# Minibinder design against a Phyllobacteriaceae tail assembly chaperone

The target was a tail assembly chaperone from Phyllobacteriaceae.

Target sequence: MTIKLGSLAADLTKEREGEWIEPKEWPGLNPDKPLDMMPLPGVSFHVRSTNYPPYVTARQTALEDMKKDYPDDKVPPEVAARIEGQLAVEHLLLGWKGFDIEYSAQAVKTILAAEEHRVLRTMIYWCAGRVGKRQVEFVSDATKNSEAPSAGK

Starting binder sequence: MKLKKVPANFPFPDITEEQLEAAESLVELPEADTLEEALEALKEELPGWEVSDADFGLTTIYIFEKDGREVYLFEHEPGEYVAIERE

Predicted complex (target, then binder):
């Protein structure tokens, strides 16, 4: 059993051009059942990876700026929402499906900066963390019925 | 602080107070006022676990892994640390 060297490589194309990720389910959307997962049929996001270098740089700059403006680390929720939304709009989010509002660059600037859209921002960041996750692949007898890799870590 | 259990695929670190209250408490850990104290307390509870970190929006999540189990440590509110294990 031999590992394919290429299966360890970062997928720079997905990292930079994005990947469509489906969250599939989300907890707490029913307020009476805070831990229950609710299916999200048809919901997907086109997102870059959180390893995308312009995002990494912009995030670090934003954290440094926030530390200067709020040295006690007490950032108002509306400020945090604006910063997180701006980072996502500028560097991560490229599209979405499954909502009644169609994706547009203009619409997402306002939506993702709004304090009340915390769940949407979280979904986008969660999906961006999943971009380019590949299972380690092995050189086998090249059978289609090879077992799926163990859970990706 | 407490080590809480949540369902599989639970999105971190966006857990609400209602979700934290609803989650099963597994272990009582020492109070922690700093990240270093929280990490130390969790390392003592989980000796020999592999530790890594990841960025999530403006938050850093610390990940403890061993034998397919994962425990996440993060700052939920300023000065308040949460440790959770997903099913």
């Amino acid at each position: 059993m031999t590992i394919k060297l290429g299966s360890l490589a970062a997928d720079l194309t997905k990292e930079r051009e994005g990947e469509w990720i489906e969250p599939k389910e989300w907890p707490g959307l029913n307020p009476d059942k805070p831990l229950d997962m609710m299916p999200l049929p048809g919901v997907s996001f086109h997102v870059r990876s959180t390893n995308y270098p312009p995002y990494v740089t912009a995030r670090q700059t934003a954290l440094e700026d926030m530390k200067k403006d709020y040295p006690d680390d007490k950032v108002p929720p509306e400020v945090a929402a604006r910063i997180e939304g701006q980072l996502a709009v500028e560097h991560l989010l490229l599209g979405w499906k499954g909502f009644d509002i169609e994706y547009s660059a203009q619409a997402v600037k306002t939506i993702l900066a709004a304090e009340e859209h915390r769940v949407l921002r979280t979904m986008i960041y969660w999906c961006a963390g999943r971009v380019g996750k590949r299972q380690v692949e092995f050189v086998s007898d090249a059978t289609k019925n090879s077992e799926a890799p163990s859970a990706g870590k | 602080m407490k080590l809480k259990k949540v369902p599989a695929n639970f999105p971190f670190p966006d857990i609400t107070e209602e979700q934290l209250e609803a989650a099963e408490s597994l272990v009582e850990l020492p109070e922690a006022d700093t990240l270093e104290e929280a990490l130390e307390a969790l390392k003592e509870e989980l000796p020999g676990w592999e530790v890594s970190d990841a960025d999530f929006g403006l938050t850093t999540i610390y990940i403890f892994e061993k034998d397919g189990r994962e425990v996440y440590l993060f700052e939920h509110e300023p000065g308040e640390y949460v440790a959770i294990e997903r099913e």

Every structure and outcome here was predicted by computer, and none was measured in an assay.

## Round 1: A8P, F12G, D55A, I84T

Of the four binder residues replaced, only D55, on strand 3, had a steady partner, forming a salt bridge with target R59. The set outperformed the starting design in silico and became the running best.

A55 still lay against R59, and P8 grazed target P27 and M37. The neighboring binder residue N9 gained a hydrogen bond to the backbone of target E25 and packing against W126. Proline may have steadied this loop, though no single replacement can take the credit.

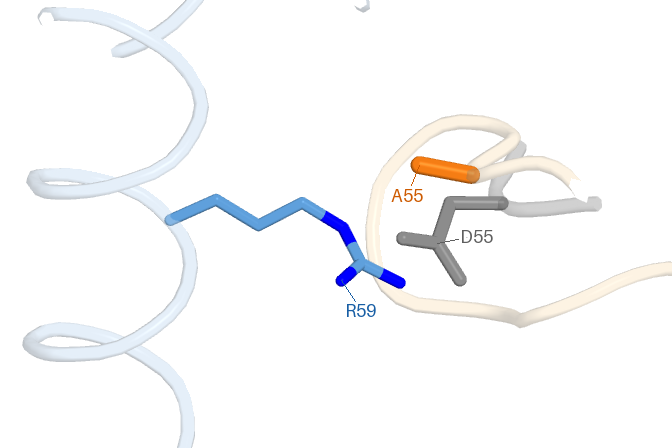
D55A beside target R59, with the old side chain in gray, the new one in orange and the target in blue. Here and below, any dashes link polar atoms that lie close in one sampled model; the discussion ignores those that don't recur across predictions.

## Round 2: I15M, E65F

Binder I15, in a loop, and E65, on strand 4, had no lasting contact with the target. Replacing both was predicted to weaken binding sharply, and neither change was kept.

The new side chains made no steady contact either, but the binder shifted. Despite some new contacts, its N9 lost target E25 and W126, and its F10 lost P27, suggesting an indirect effect on the loop's placement.

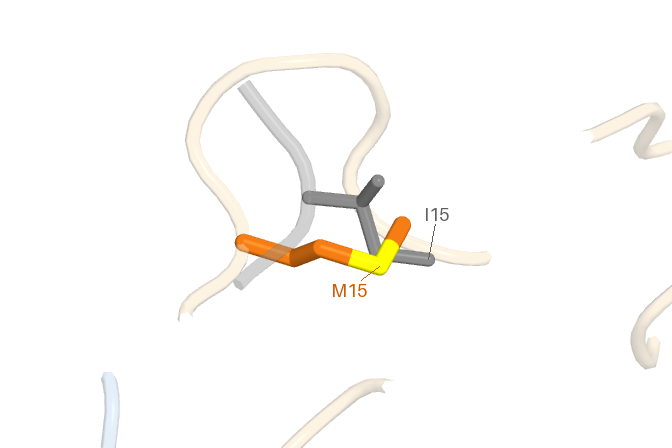
I15M, with the old binder laid onto the new pose and no target residue near enough to draw.

## Round 3: N9Y, Q19E

Binder N9 hydrogen-bonded to the target backbone at P23 and E25 and rested against M37 and W126. Q19, on the binder's helix 1, bonded to the backbone of target P34. The pair was expected to hurt badly and was dropped.

The binder could no longer be placed reliably. Both original amides can donate hydrogen bonds to backbone carbonyls, a role that probably suited neither the much bulkier tyrosine nor a charged glutamate.

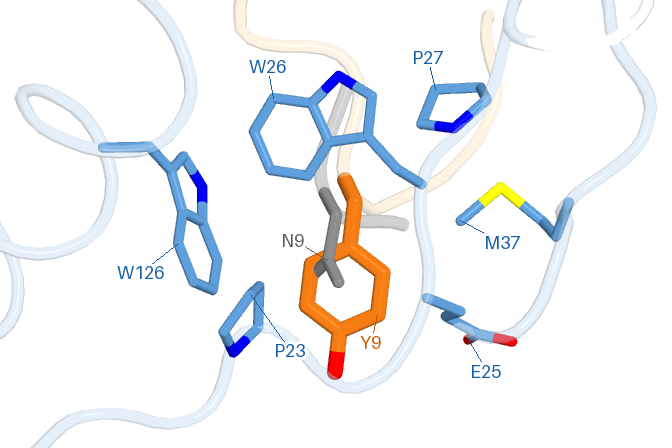
N9Y with target P23, E25, W26, P27, M37 and W126.

## Round 4: N9Y, A55S

The binder's backbone-bonding N9 again became tyrosine, while A55, which lay against target R59, became serine. This design fell far behind the running best in silico.

S55 kept its contact with R59. Y9 touched only target W126, without the bonds to P23 and E25. Their loss was the likelier cause, although N9Y was never tested alone.

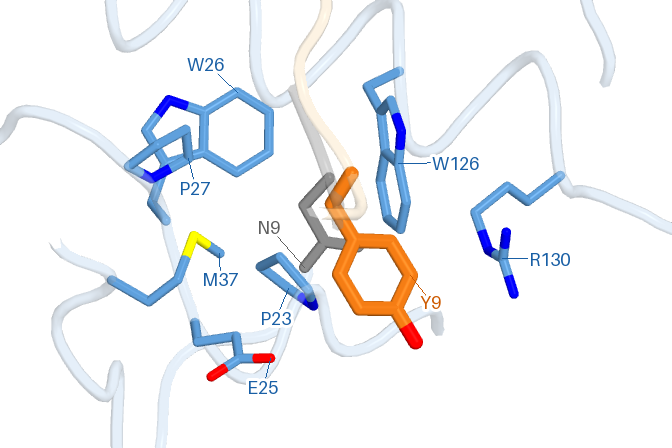
N9Y with target P23, E25, W26, P27, M37, W126 and R130.

## Round 5: L58I

Binder L58 reached from a loop to L63, M66, I83 and E84 on the target's helices. Isoleucine was predicted to weaken binding, so leucine stayed.

I58 lost I83 while keeping the other partners. The two side chains are equal in size and both hydrophobic, so shape probably mattered: isoleucine branches nearer the backbone and may have fitted this largely nonpolar patch less well.

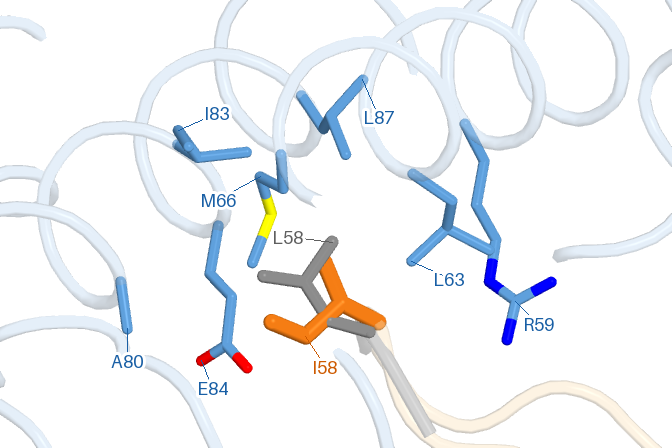
L58I among target residues including L63, M66, I83 and E84.

## Round 6: I15T, E18M

On the binder, I15 had no steady target partner, and E18 on helix 1 just brushed target P34. The double replacement underperformed in silico and was set aside.

T15 remained out of contact, M18 skimmed target P31 and P34, and binder L58 gained target A80. These contacts did not explain the decline.

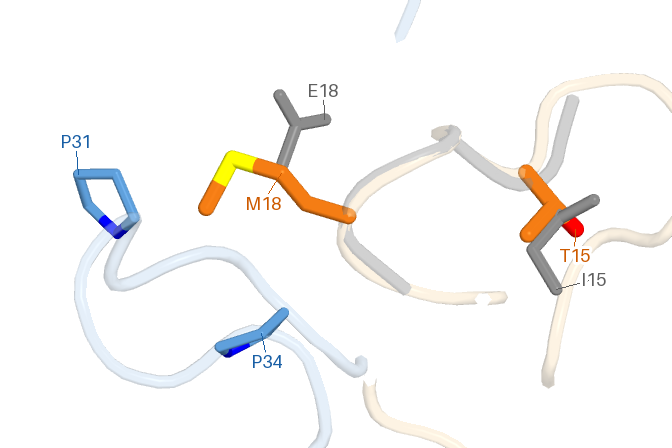
E18M and I15T with target P31 and P34.

## Round 7: F10M, A23R, A55E, L58F

Binder F10 lay against target P27 and L35, and A23 grazed L35. Binder A55 met target R59, while L58 occupied the helical patch. Predicted binding was much weaker with the four replacements, and all were discarded.

No dependable arrangement of the complex emerged. Phenylalanine may have crowded the patch, or arginine may have been a poor neighbor for L35, but the effects could not be separated.

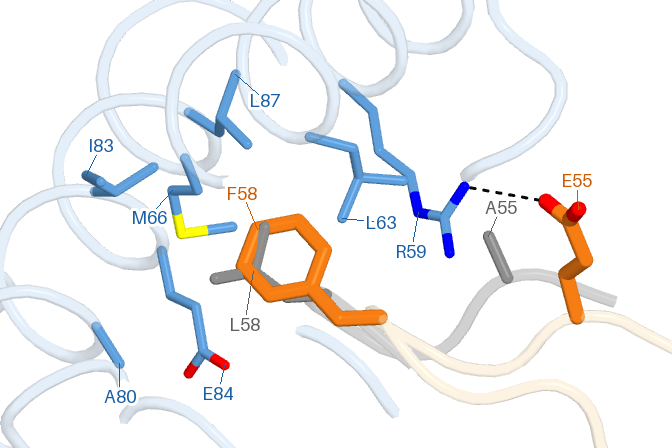
L58F and A55E with target residues including R59, L63, M66, I83 and E84.

## Round 8: A23K

Binder A23, in the loop after helix 1, made only glancing contact with target L35. Lysine there was expected to hurt severely, and alanine was retained.

This one replacement left the binder's position uncertain, so no new contacts could be read. A long, charged side chain plausibly fitted poorly beside the hydrophobic L35. A light contact evidently did not make a position safe to change.

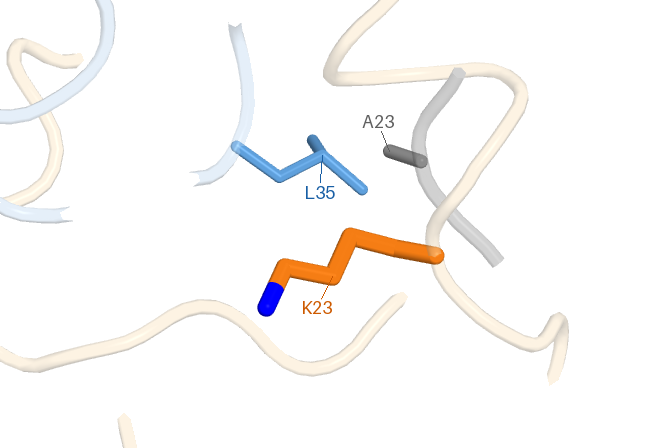
A23K beside target L35.

## Round 9: E18A, A54I

Binder E18 brushed target P34, and A54 on strand 3 had no steady partner. Together the replacements were predicted to strengthen binding, and both entered the running best.

A18 settled against P34, and I54 reached target T50. The backbone of binder A55 gained a hydrogen bond to target Y55, while binder D14 and L58 picked up target R118 and A80, respectively. Added nonpolar packing at two separate sites may have seated the binder more closely, with each replacement's share unknown.

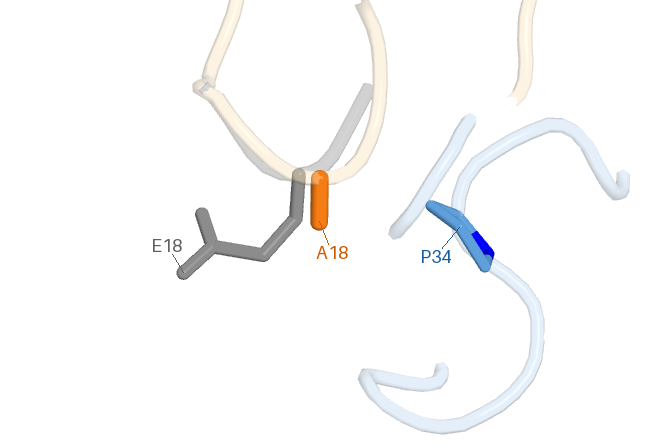
E18A beside target P34.

## Round 10: Y72S

Y72, on the binder's strand 5, lightly touched target R130. The serine variant outperformed the running best in silico and took its place.

S72 made no steady target contact, but binder P7 gained target P27, and binder R86 no longer sat near target R130. Removing the ring may have allowed an adjustment that eased repulsion between the two arginines.

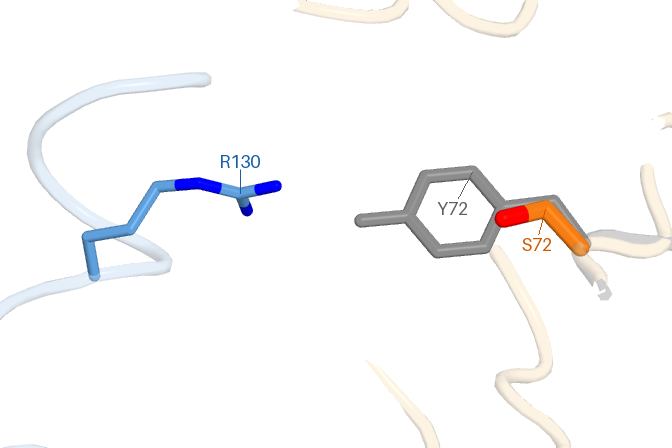
Y72S beside target R130.

## Round 11: E75R

Binder E75, also on strand 5, had no lasting target partner. Reversing its charge was predicted to weaken binding greatly, so glutamate stayed.

R75 formed a salt bridge with target D73. However, binder P7, I54 and A55 lost their respective contacts with target P27, T50 and Y55, and binder R86 again approached target R130. The new ion pair may have drawn the binder away from a better overall fit.

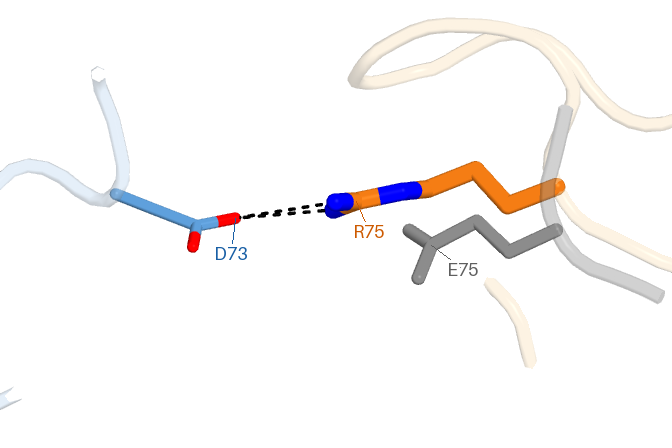
E75R beside target D73.

## Round 12: P8R, I54Y, L58Y, T59L

Binder P8 grazed target P27 and M37, I54 met target T50, and L58 filled the helical patch. The backbone of binder T59 bonded to target R59. In silico the combination underperformed by a wide margin and was abandoned.

The modelled complex was too uncertain to assign contacts. A large, polar-tipped tyrosine in place of L58 was one plausible cause among the four.

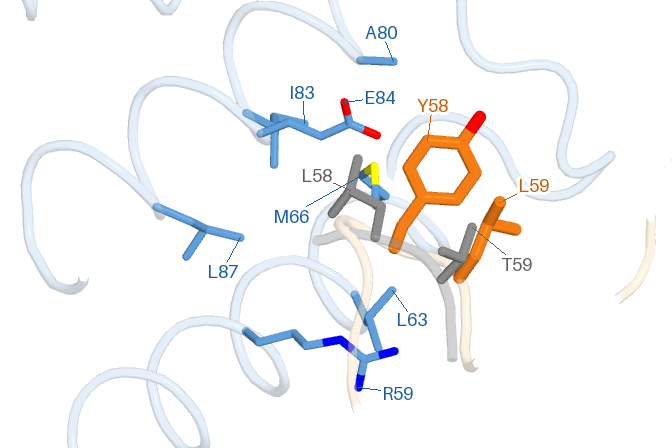
L58Y and T59L with target residues including R59, L63, M66, I83 and E84.

## Round 13: Q19E, I54V, A55E, T59S

Binder Q19 bonded to target P34 and touched L35, while I54 met target T50. Binder A55 contacted target Y55 and R59, and T59 bonded to that same arginine. These replacements were expected to do considerable harm, and none was carried forward.

E19 lost the hydrogen bond and L35, V54 lost T50, and S59 kept its backbone bond. E55 gained a salt bridge to R59 but lost the bond to Y55. Binder G57, T60 and E65 also lost their respective links to target Y55, R59 and K133. One added salt bridge apparently could not offset so many losses.

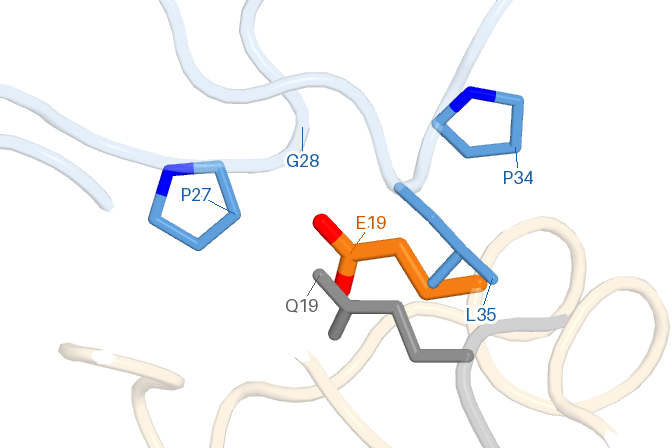
Q19E with target P27, G28, P34 and L35.

## Round 14: I63V

Binder I63, on strand 4, made no steady target contact. Shortening it left predicted binding about the same, and the running best stood.

V63 likewise had no target partner. The salt bridge from binder E65 to target K133 disappeared, suggesting that it contributed little.

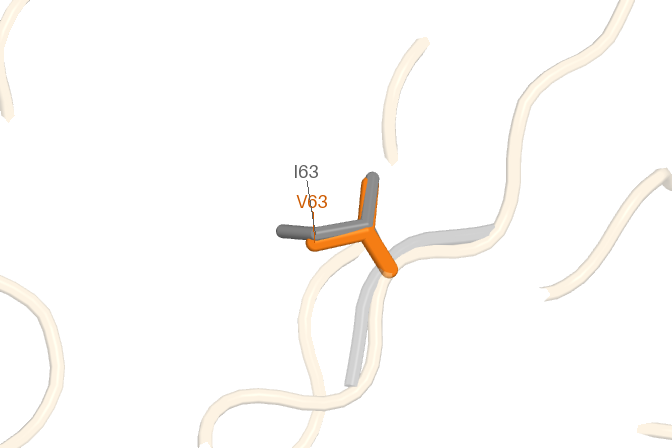
I63V, with no target residue close enough to show.

## Round 15: V71A

Binder V71 sat on strand 5 without a steady target partner. Alanine was expected neither to help nor to hurt appreciably, and it was not adopted.

No contacts changed, consistent with a position that played little part in recognition.

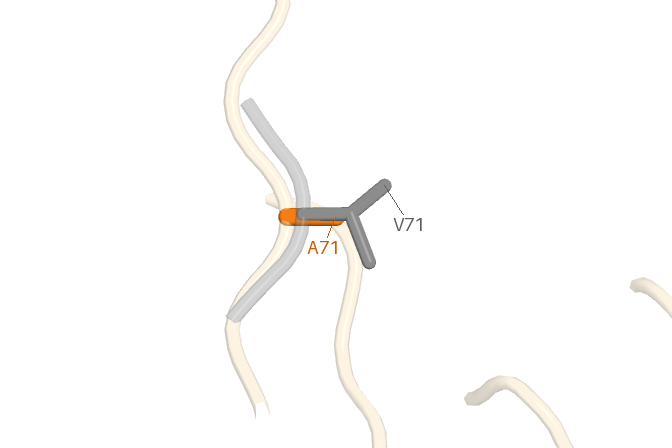
V71A, with no target residue within drawing range.

## Round 16: D14S, G57M

Both binder residues lay in loops. D14 touched target R118 and hydrogen-bonded to T122, while the backbone of G57 bonded to target Y55 and R59. The pair underperformed in silico and was not kept.

S14 held T122 but lost R118. M57 kept the bond to R59 and added packing against target E84, R121, T122 and Y125. Yet the backbone bonds from binder positions 55 and 57 to target Y55 vanished, as did the contacts of binder I54 with T50 and Q19 with L35. Making room for methionine may have displaced the backbone, although D14S could also have contributed.

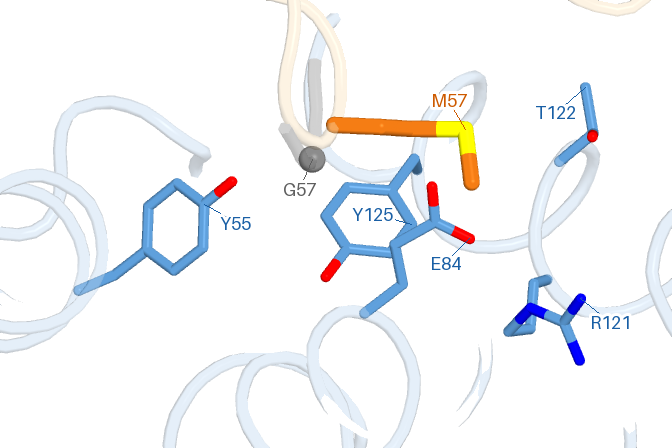
G57M with target Y55, E84, R121, T122 and Y125.

## Round 17: T16S

T16, in the binder loop before helix 1, had no persistent target contact. The serine variant roughly matched the running best in silico and did not displace it.

S16 also stayed out of contact. Binder D14 gained a salt bridge with target R118, which seemingly added little.

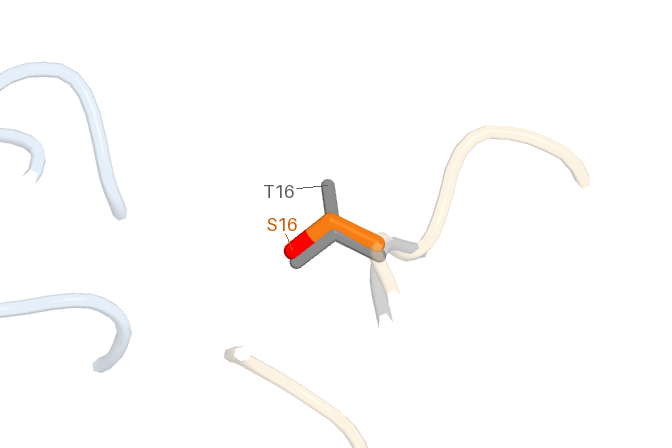
T16S, with no target residue near enough to appear.

## Round 18: P8S, A18M, Q19D, A55P

Binder P8 skimmed target P27 and M37, A18 rested on P34, and Q19 engaged P34 and L35. Binder A55 bonded to target Y55 and touched R59. The set was predicted to weaken binding drastically and was rejected.

No trustworthy placement was found. Aspartate lacks glutamine's reach and amide donor, and proline can distort a strand, so either might have disrupted hydrogen bonding.

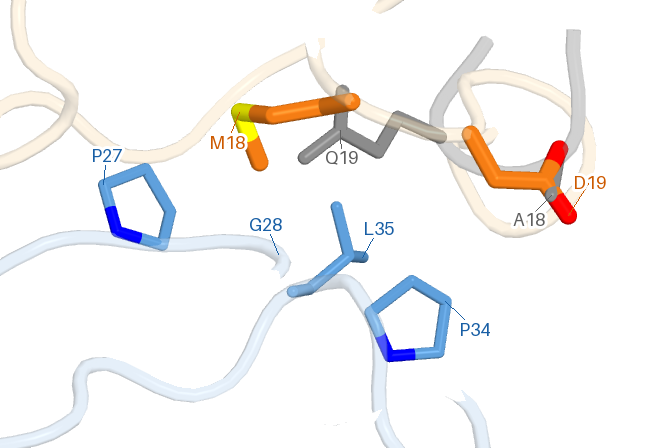
Q19D and A18M with target P27, G28, P34 and L35.

## The resulting design

The overall best came from round 10 and far outperformed the starting design in silico, with a confidently predicted interface. It carried A8P, F12G, E18A, A54I, D55A, Y72S and I84T.

Final binder sequence: MKLKKVPPNFPGPDITEAQLEAAESLVELPEADTLEEALEALKEELPGWEVSDIAFGLTTIYIFEKDGREVSLFEHEPGEYVATERE

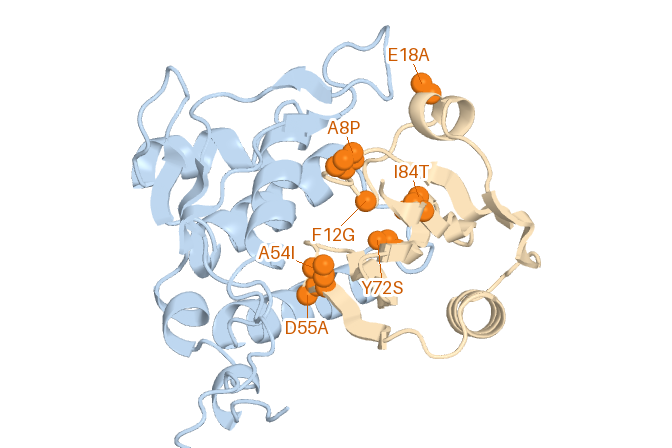
The whole final complex, with the target in pale blue, the binder in pale orange and side chains that differ from the start as orange spheres.

## What this target wanted from a binder

The predictions favored a close fit along binder residues 54 to 60. I54 met target T50, the aromatic F56 lay against target T122, Y125 and W126, and L58 filled the patch formed by target L63, M66, A80, I83 and E84. Leucine was preferred even to isoleucine, while F56 was never varied. Small residues at binder positions 55 and 57 accompanied backbone hydrogen bonds to target Y55 and R59, with binder T59 and T60 also bonding to that arginine.

Nearer the binder's N terminus, the favored designs kept the amides N9 and Q19 for bonding to the target backbone, and D14 against target R118 and T122. Compact nonpolar residues at binder positions 7, 18 and 22 covered target P27, P34, L35 and M37. Away from this region, serine was preferred to tyrosine at binder position 72. The preferences at 9, 14, 18, 19, 54, 55 and 57 came from combined replacements and were therefore less certain.

The predictions argued against a long cationic side chain at binder position 23 and arginine at 75, and more tentatively against aromatics at 9 or 58, acids at 19 or 55, and changes to I15. Extra salt bridges or packing did not improve predicted binding when they came at the expense of existing backbone hydrogen bonds.